# Side-chain changes in an antibody Fv against a BrnT family toxin

A leucine on a strand of the target, a bacterial BrnT family toxin, offers a nonpolar surface at the center of this site. The same strand presents backbone groups for hydrogen bonding, and a nearby helix mixes charged and nonpolar side chains.

Target sequence: MMNWAQIAGFDWNEGNSRKNSEKHSVGQSEAEAIFFNEPLLVLEDSKHSQTEARLHALGETDDARLLHITFTLRHNDTLIRVISARDMHRKERAVYEQVKKDS

Starting Fv: VH: QVQLVQSGAEVKKPGSSVKVSCKASGGLFEIYTYSWVRQAPGQGLEYLGEVIPVFDIINYNKKFKGRVTITADKSTSTAYMELSSLRSEDTAVYYCARTDLYVIGSNKSFEYWGQGTMVTVSS VL: DVVMTQSPLSLPVTLGQPASISCRSSQSVPKNSFLNDFNWFQQRPGQSPRRLIYKISNRDSGVPDRFSGSGSGTDFTLKISRVEAEDVGVYYCMQSLRAQRTFGQGTKLEIK

Residues are numbered sequentially along each chain, and those of the binder are marked VH or VL. All structures and binding effects described here are computed, and none has been measured.

In the starting model, the central leucine, target L43, lies against VH I52, F55 and Y102. VH Y102 and I104 form backbone hydrogen bonds with target V42 and L40, while VH I31 and V54 cover target V95 on the helix. This Fv begins as the current lead, and each design is made from the current lead and compared with it.

## Design 1: VH I57->Y

VH I57->Y is predicted to be harmful and is set aside. The isoleucine, in CDR-H2, rests against target D45. With tyrosine, the Fv cannot be placed reliably on the target. The ring may be too bulky here, but there are no new contacts to confirm this.

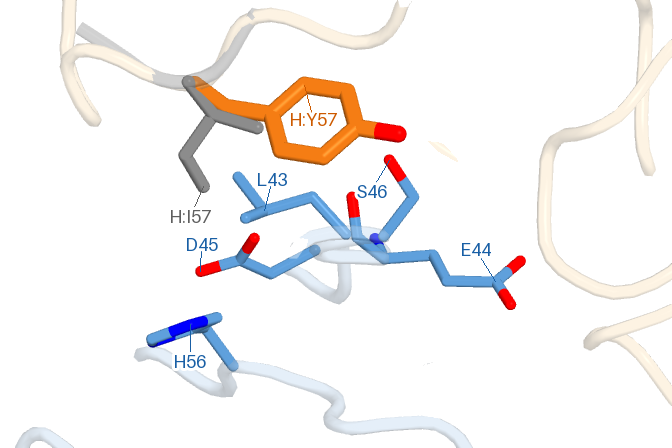
VH I57->Y is overlaid on the earlier pose near target L43, D45 and H56, with the old side chain gray, the new one orange and the target residues blue. These views use one predicted model apiece and draw its polar contacts as dashes; only those that persist from model to model count as bonds in the text.

## Design 2: VH I31->V, V54->K and N59->I

With VH I31->V, V54->K and N59->I, the Fv is expected to be a weaker binder, so the current lead stays. VH I31 and V54 originally touch target V95, and VH N59 hydrogen bonds to target S46. The variant has no dependable pose. Lysine brings charge to a nonpolar contact and isoleucine cannot make side-chain hydrogen bonds, but the blame cannot be assigned to any one change.

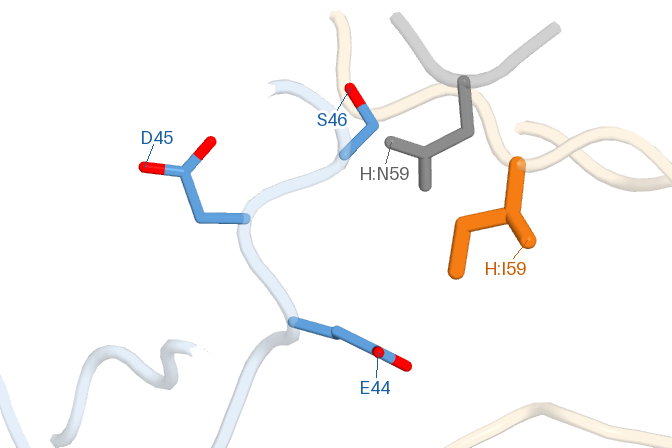
VH N59->I is shown beside target E44, D45 and S46.

## Design 3: VH I57->R and Y102->L, VL P30->N

The combination of VH I57->R, VH Y102->L and VL P30->N is inferior by the score and is dropped. In the current lead, VH I57 meets target D45, VH Y102 meets target V42 and L43, and VL P30 has no consistent partner. The variant's binding position is uncertain. As in design 1, a larger side chain at VH 57 is suspect, although either companion could be responsible.

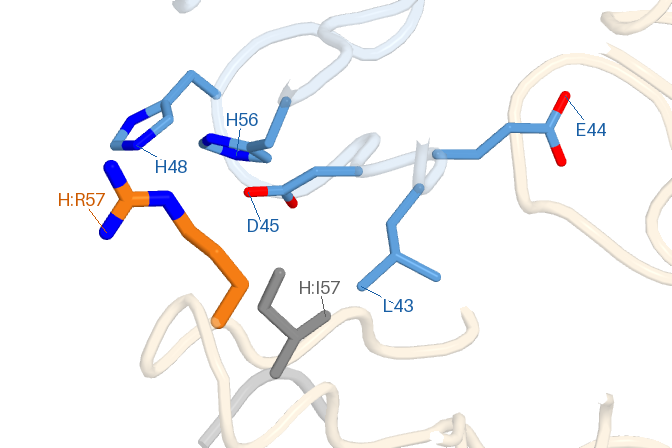
VH I57->R appears with target L43, D45, H48 and H56.

## Design 4: VH F55->H and Y102->N, VL F34->W

Together, VH F55->H, VH Y102->N and VL F34->W are predicted to be damaging, and none is kept. Both original VH rings lie on target L43, while VL F34 touches target M2 and V42. No reliable complex emerges afterward. Polar replacements may cover the leucine poorly, or tryptophan may crowd its neighbors, and this design cannot separate the two explanations.

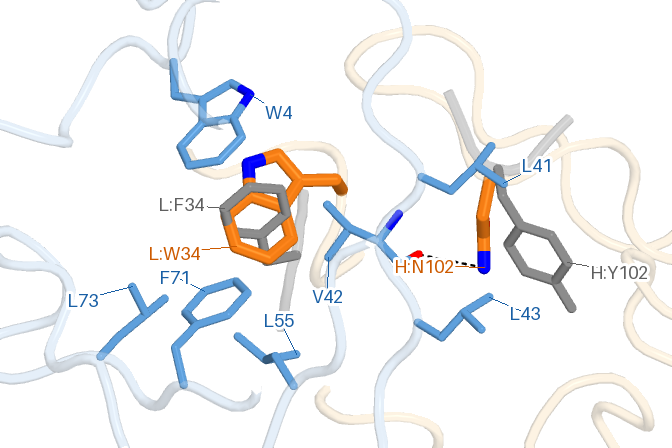
VL F34->W and VH Y102->N are drawn among target W4, V42, L43 and L73.

## Design 5: VH Y102->K

On its own, VH Y102->K is predicted to be harmless, leaving the current lead in place. The CDR-H3 tyrosine bonds to the backbone of target V42 and covers L43, whereas lysine only grazes target L40, L41 and V42. VL L35 also loses contact with target L55. The aromatic ring therefore appears dispensable.

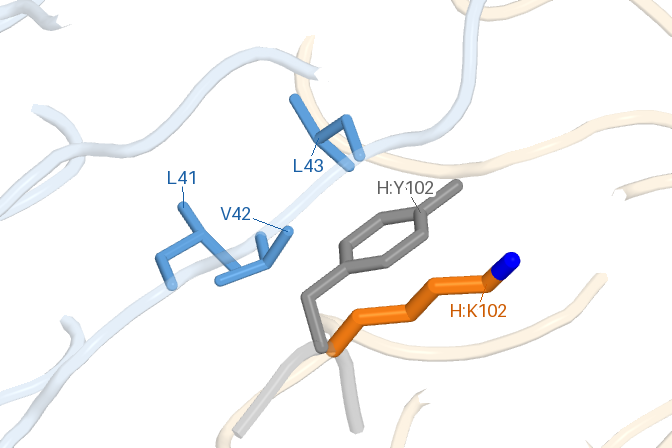
VH Y102->K is shown along target L41, V42 and L43.

## Design 6: VH I104->S

VH I104->S is level with the current lead by the score and is not adopted. In CDR-H3, serine gives up isoleucine's packing against target L40 and V42, but touches target E38 and still hydrogen bonds to the L40 backbone. VH L101 gains contact with target L43. The retained bond and new contacts may offset the lost nonpolar surface.

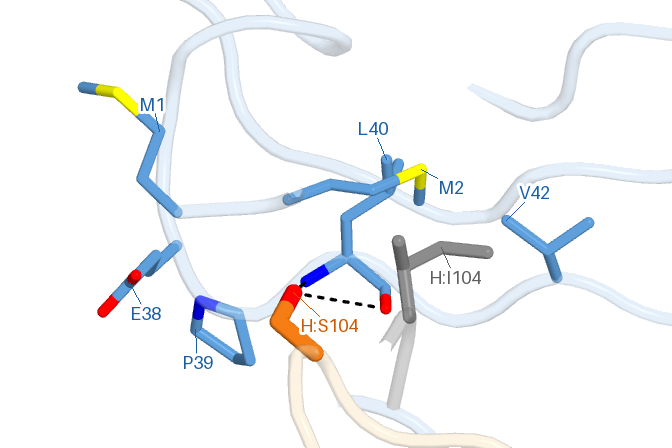
VH I104->S is seen near target E38, L40 and V42.

## Design 7: VH F55->L

VH F55->L is predicted to be helpful, and this design becomes the current lead. The CDR-H2 phenylalanine contacts target L43, L58 and E92. Leucine keeps target L43 and E92 and exchanges L58 for H56 and H68. A smaller, branched side chain plausibly fits among these residues better than a flat ring while still shielding the central leucine.

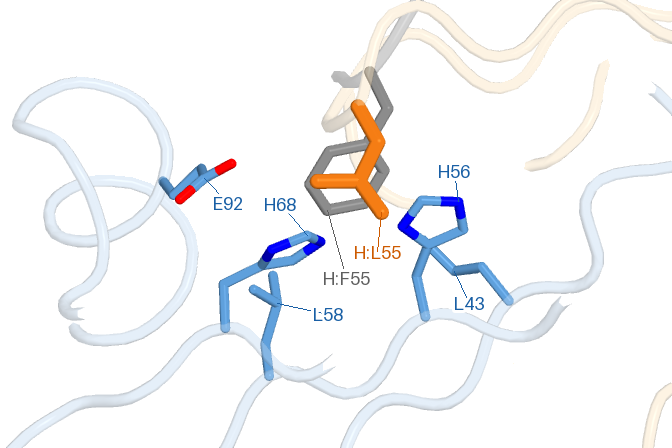
VH F55->L is surrounded by target L43, H56, L58, H68 and E92.

## Design 8: VH I104->L

VH I104->L is predicted to be tolerated, without a gain that would carry it forward. In the current lead, isoleucine touches target L40 and bonds to its backbone. Leucine instead leans on target W4 and V42, apparently trading one set of contacts for another of similar value.

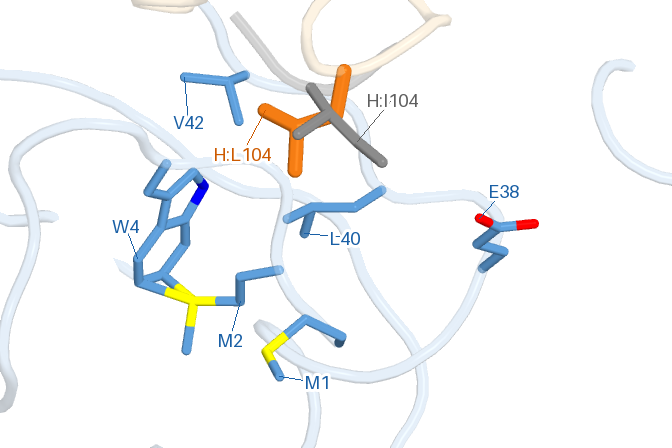
VH I104->L is drawn with target W4, L40 and V42.

## Design 9: VL F34->V

VL F34->V leaves predicted binding about the same, and the current lead stands. The CDR-L1 phenylalanine lies against target V42 and L55, whereas valine contacts target W4. A close approach between two positive charges, VH K74 and target K91, also disappears. A large ring seems unnecessary at VL 34.

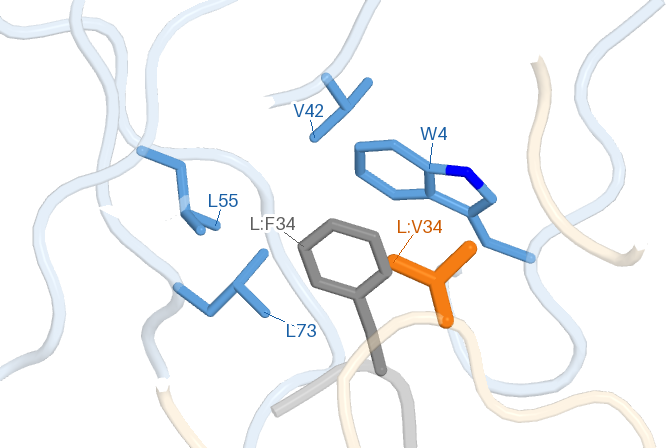
VL F34->V appears beside target W4, V42, L55 and L73.

## Design 10: VH L28->I, L55->I and V103->T

As a group, VH L28->I, L55->I and V103->T are predicted to be harmless and are not retained. VH 28 shifts along the helix from target V95 and Q98 to Q98 and V99. VH I55 keeps target L43, H56 and H68 but loses E92, and VH 103 only brushes target L40 with either side chain. Despite some rearrangement elsewhere, the result suggests that either branched isomer can serve at VH 55.

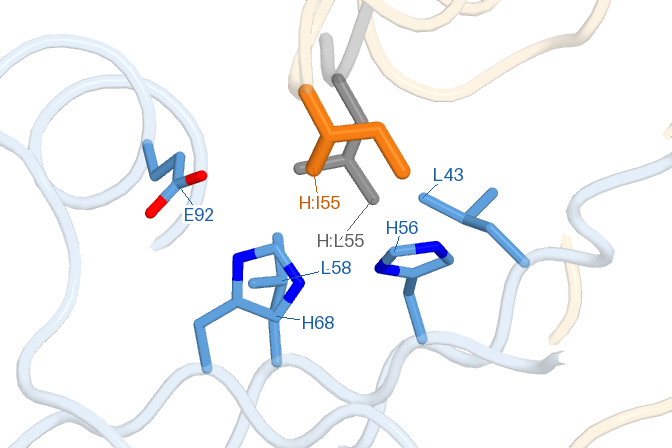
VH L55->I is shown among target L43, H56, H68 and E92.

## Design 11: VH I31->A, Y102->K and E111->D

The Fv carrying VH I31->A, Y102->K and E111->D is expected to be a much stronger binder and becomes the current lead. In CDR-H1, alanine keeps isoleucine's contact with target V95 but gives up V99. VH Y102 has no stable contact in the preceding lead, and lysine lightly touches target L40, L41 and V99. VH 111 lacks a steady partner before and after.

Elsewhere, the backbone of VH P53 gains a hydrogen bond to target K91, and VH V54 reaches target E92. Packing is lost between VH L28 and target Q98 and between VH N59 and target S46. The small alanine may let the loops settle differently against the helix. However, only the lysine has been tried alone, with no clear effect in an earlier background, so the credit belongs to the set.

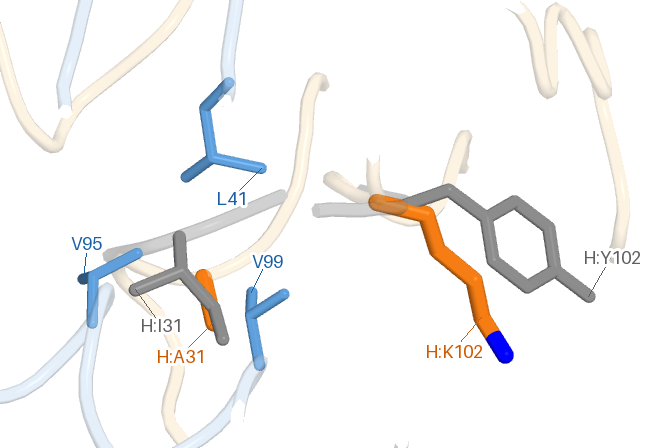
VH Y102->K and I31->A are shown near target L41, V95 and V99, with the old binder overlaid on the new pose.

## Design 12: VH F110->E

VH F110->E is superior by the score and is carried into the current lead. Neither side chain at this CDR-H3 position makes a lasting contact with the target. Other residues gain them: VH Y32 hydrogen bonds to target Q98, VH I57 reaches target L43, and VH V103 meets target V99. VL F34 loses target W4. The benefit is probably indirect, perhaps through loop shape, but the contacts do not reveal how it arises.

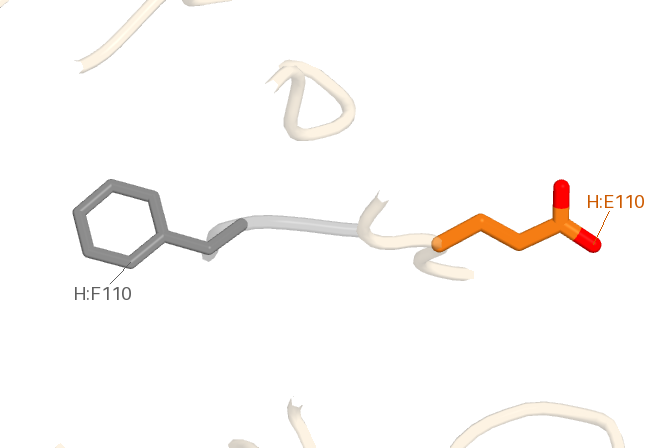
VH F110->E is shown with the old binder overlaid on the new pose and no target residue close enough to draw.

## Design 13: VH L28->N and E30->L, VL N32->G

VH L28->N, VH E30->L and VL N32->G are jointly predicted to be tolerated, and the current lead is unchanged. Asparagine loses most of VH L28's packing on target A94 and V95, while VH L30 rests on target K91, which glutamate only skims. VH P53 loses its bond to that lysine, and VL 32 remains peripheral. Gains and losses along the helix may roughly cancel.

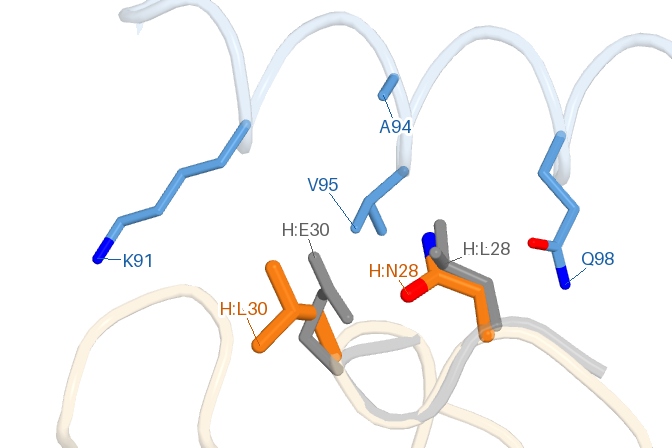
VH L28->N and E30->L are drawn with target K91, A94, V95 and Q98.

## Design 14: VL L35->H

By the score, VL L35->H is neither superior nor inferior, so leucine stays. Both CDR-L1 side chains touch target E44, but histidine exchanges target L55 for L73 and hydrogen bonds to target D77. VL F34 gains nonpolar contacts, while VH I57 loses target L43. A new hydrogen bond may add little when its partners must first give up bonds to water.

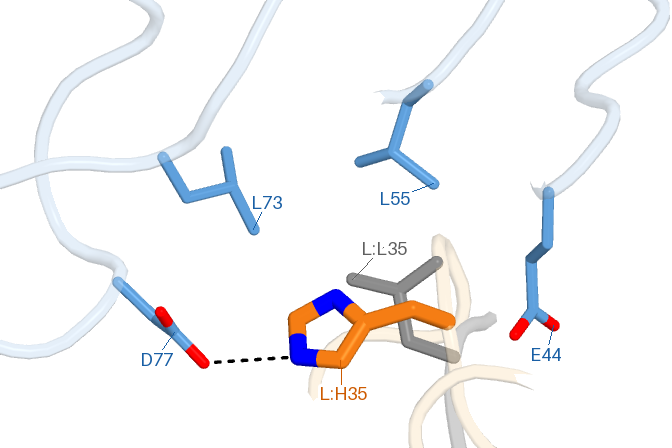
VL L35->H is seen with target E44, L55, L73 and D77.

## Design 15: VH D56->S, VL N32->S and F34->D

With VH D56->S, VL N32->S and VL F34->D, the Fv is expected to bind about as well as the current lead, which is kept. Serine removes the salt bridge from VH D56 to target K91, aspartate abandons VL F34's contact with target V42, and VL 32 still grazes target N3. VH P53 and VL L35 also lose contacts with target K91 and E44, respectively. The contacts do not explain why these losses cost so little.

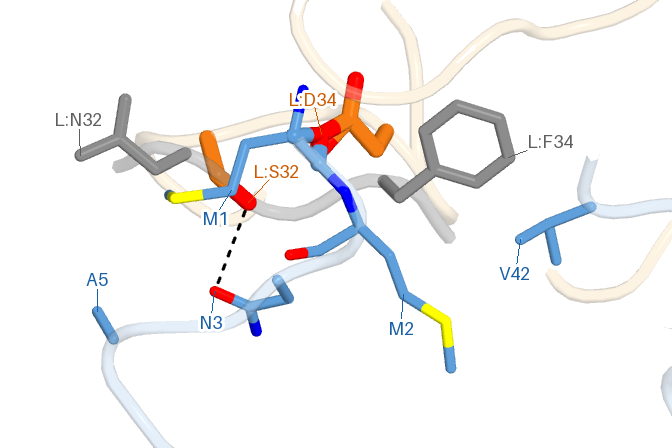
VL F34->D and N32->S appear near target M2, N3, A5 and V42.

## The resulting Fv

Design 12 is the best overall and is expected to be a far stronger binder than the starting Fv. It carries VH I31->A, F55->L, Y102->K, F110->E and E111->D.

Final Fv: VH: QVQLVQSGAEVKKPGSSVKVSCKASGGLFEAYTYSWVRQAPGQGLEYLGEVIPVLDIINYNKKFKGRVTITADKSTSTAYMELSSLRSEDTAVYYCARTDLKVIGSNKSEDYWGQGTMVTVSS VL: DVVMTQSPLSLPVTLGQPASISCRSSQSVPKNSFLNDFNWFQQRPGQSPRRLIYKISNRDSGVPDRFSGSGSGTDFTLKISRVEAEDVGVYYCMQSLRAQRTFGQGTKLEIK

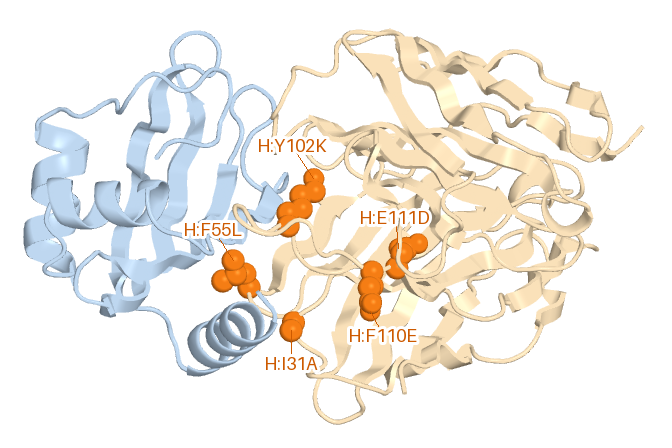
The whole complex shows the target in pale blue and the binder in pale orange, with side chains that differ from the start as orange spheres.

## What the target wants from a binder

The predictions favor aliphatic cover for target L43, supplied in the final model by VH L55, I57 and L101. At VH 55, leucine is preferred to phenylalanine. Along the strand, VH I104 and K102 pair with the backbone of target L40 and V42, while VH N59 hydrogen bonds to target E44 and S46. VH K102 also forms a salt bridge with target E44 in this model, although its separate value is unknown.

On the helix, the favored arrangement places nonpolar VH L28, A31 and V54 around target V95, flanked by polar bonds to target K91 and Q98. VH A31, K102 and D111 are favored as a set, and glutamate is favored at VH 110 without a direct contact. VH 104 and VL 32, 34 and 35 accept varied side chains with little predicted effect.

The predictions argue most directly against tyrosine at VH 57. With less certainty, because these changes occur only in combinations, they also discourage arginine there, lysine at VH 54, histidine at VH 55 and the loss of the hydrogen-bonding side chain at VH 59.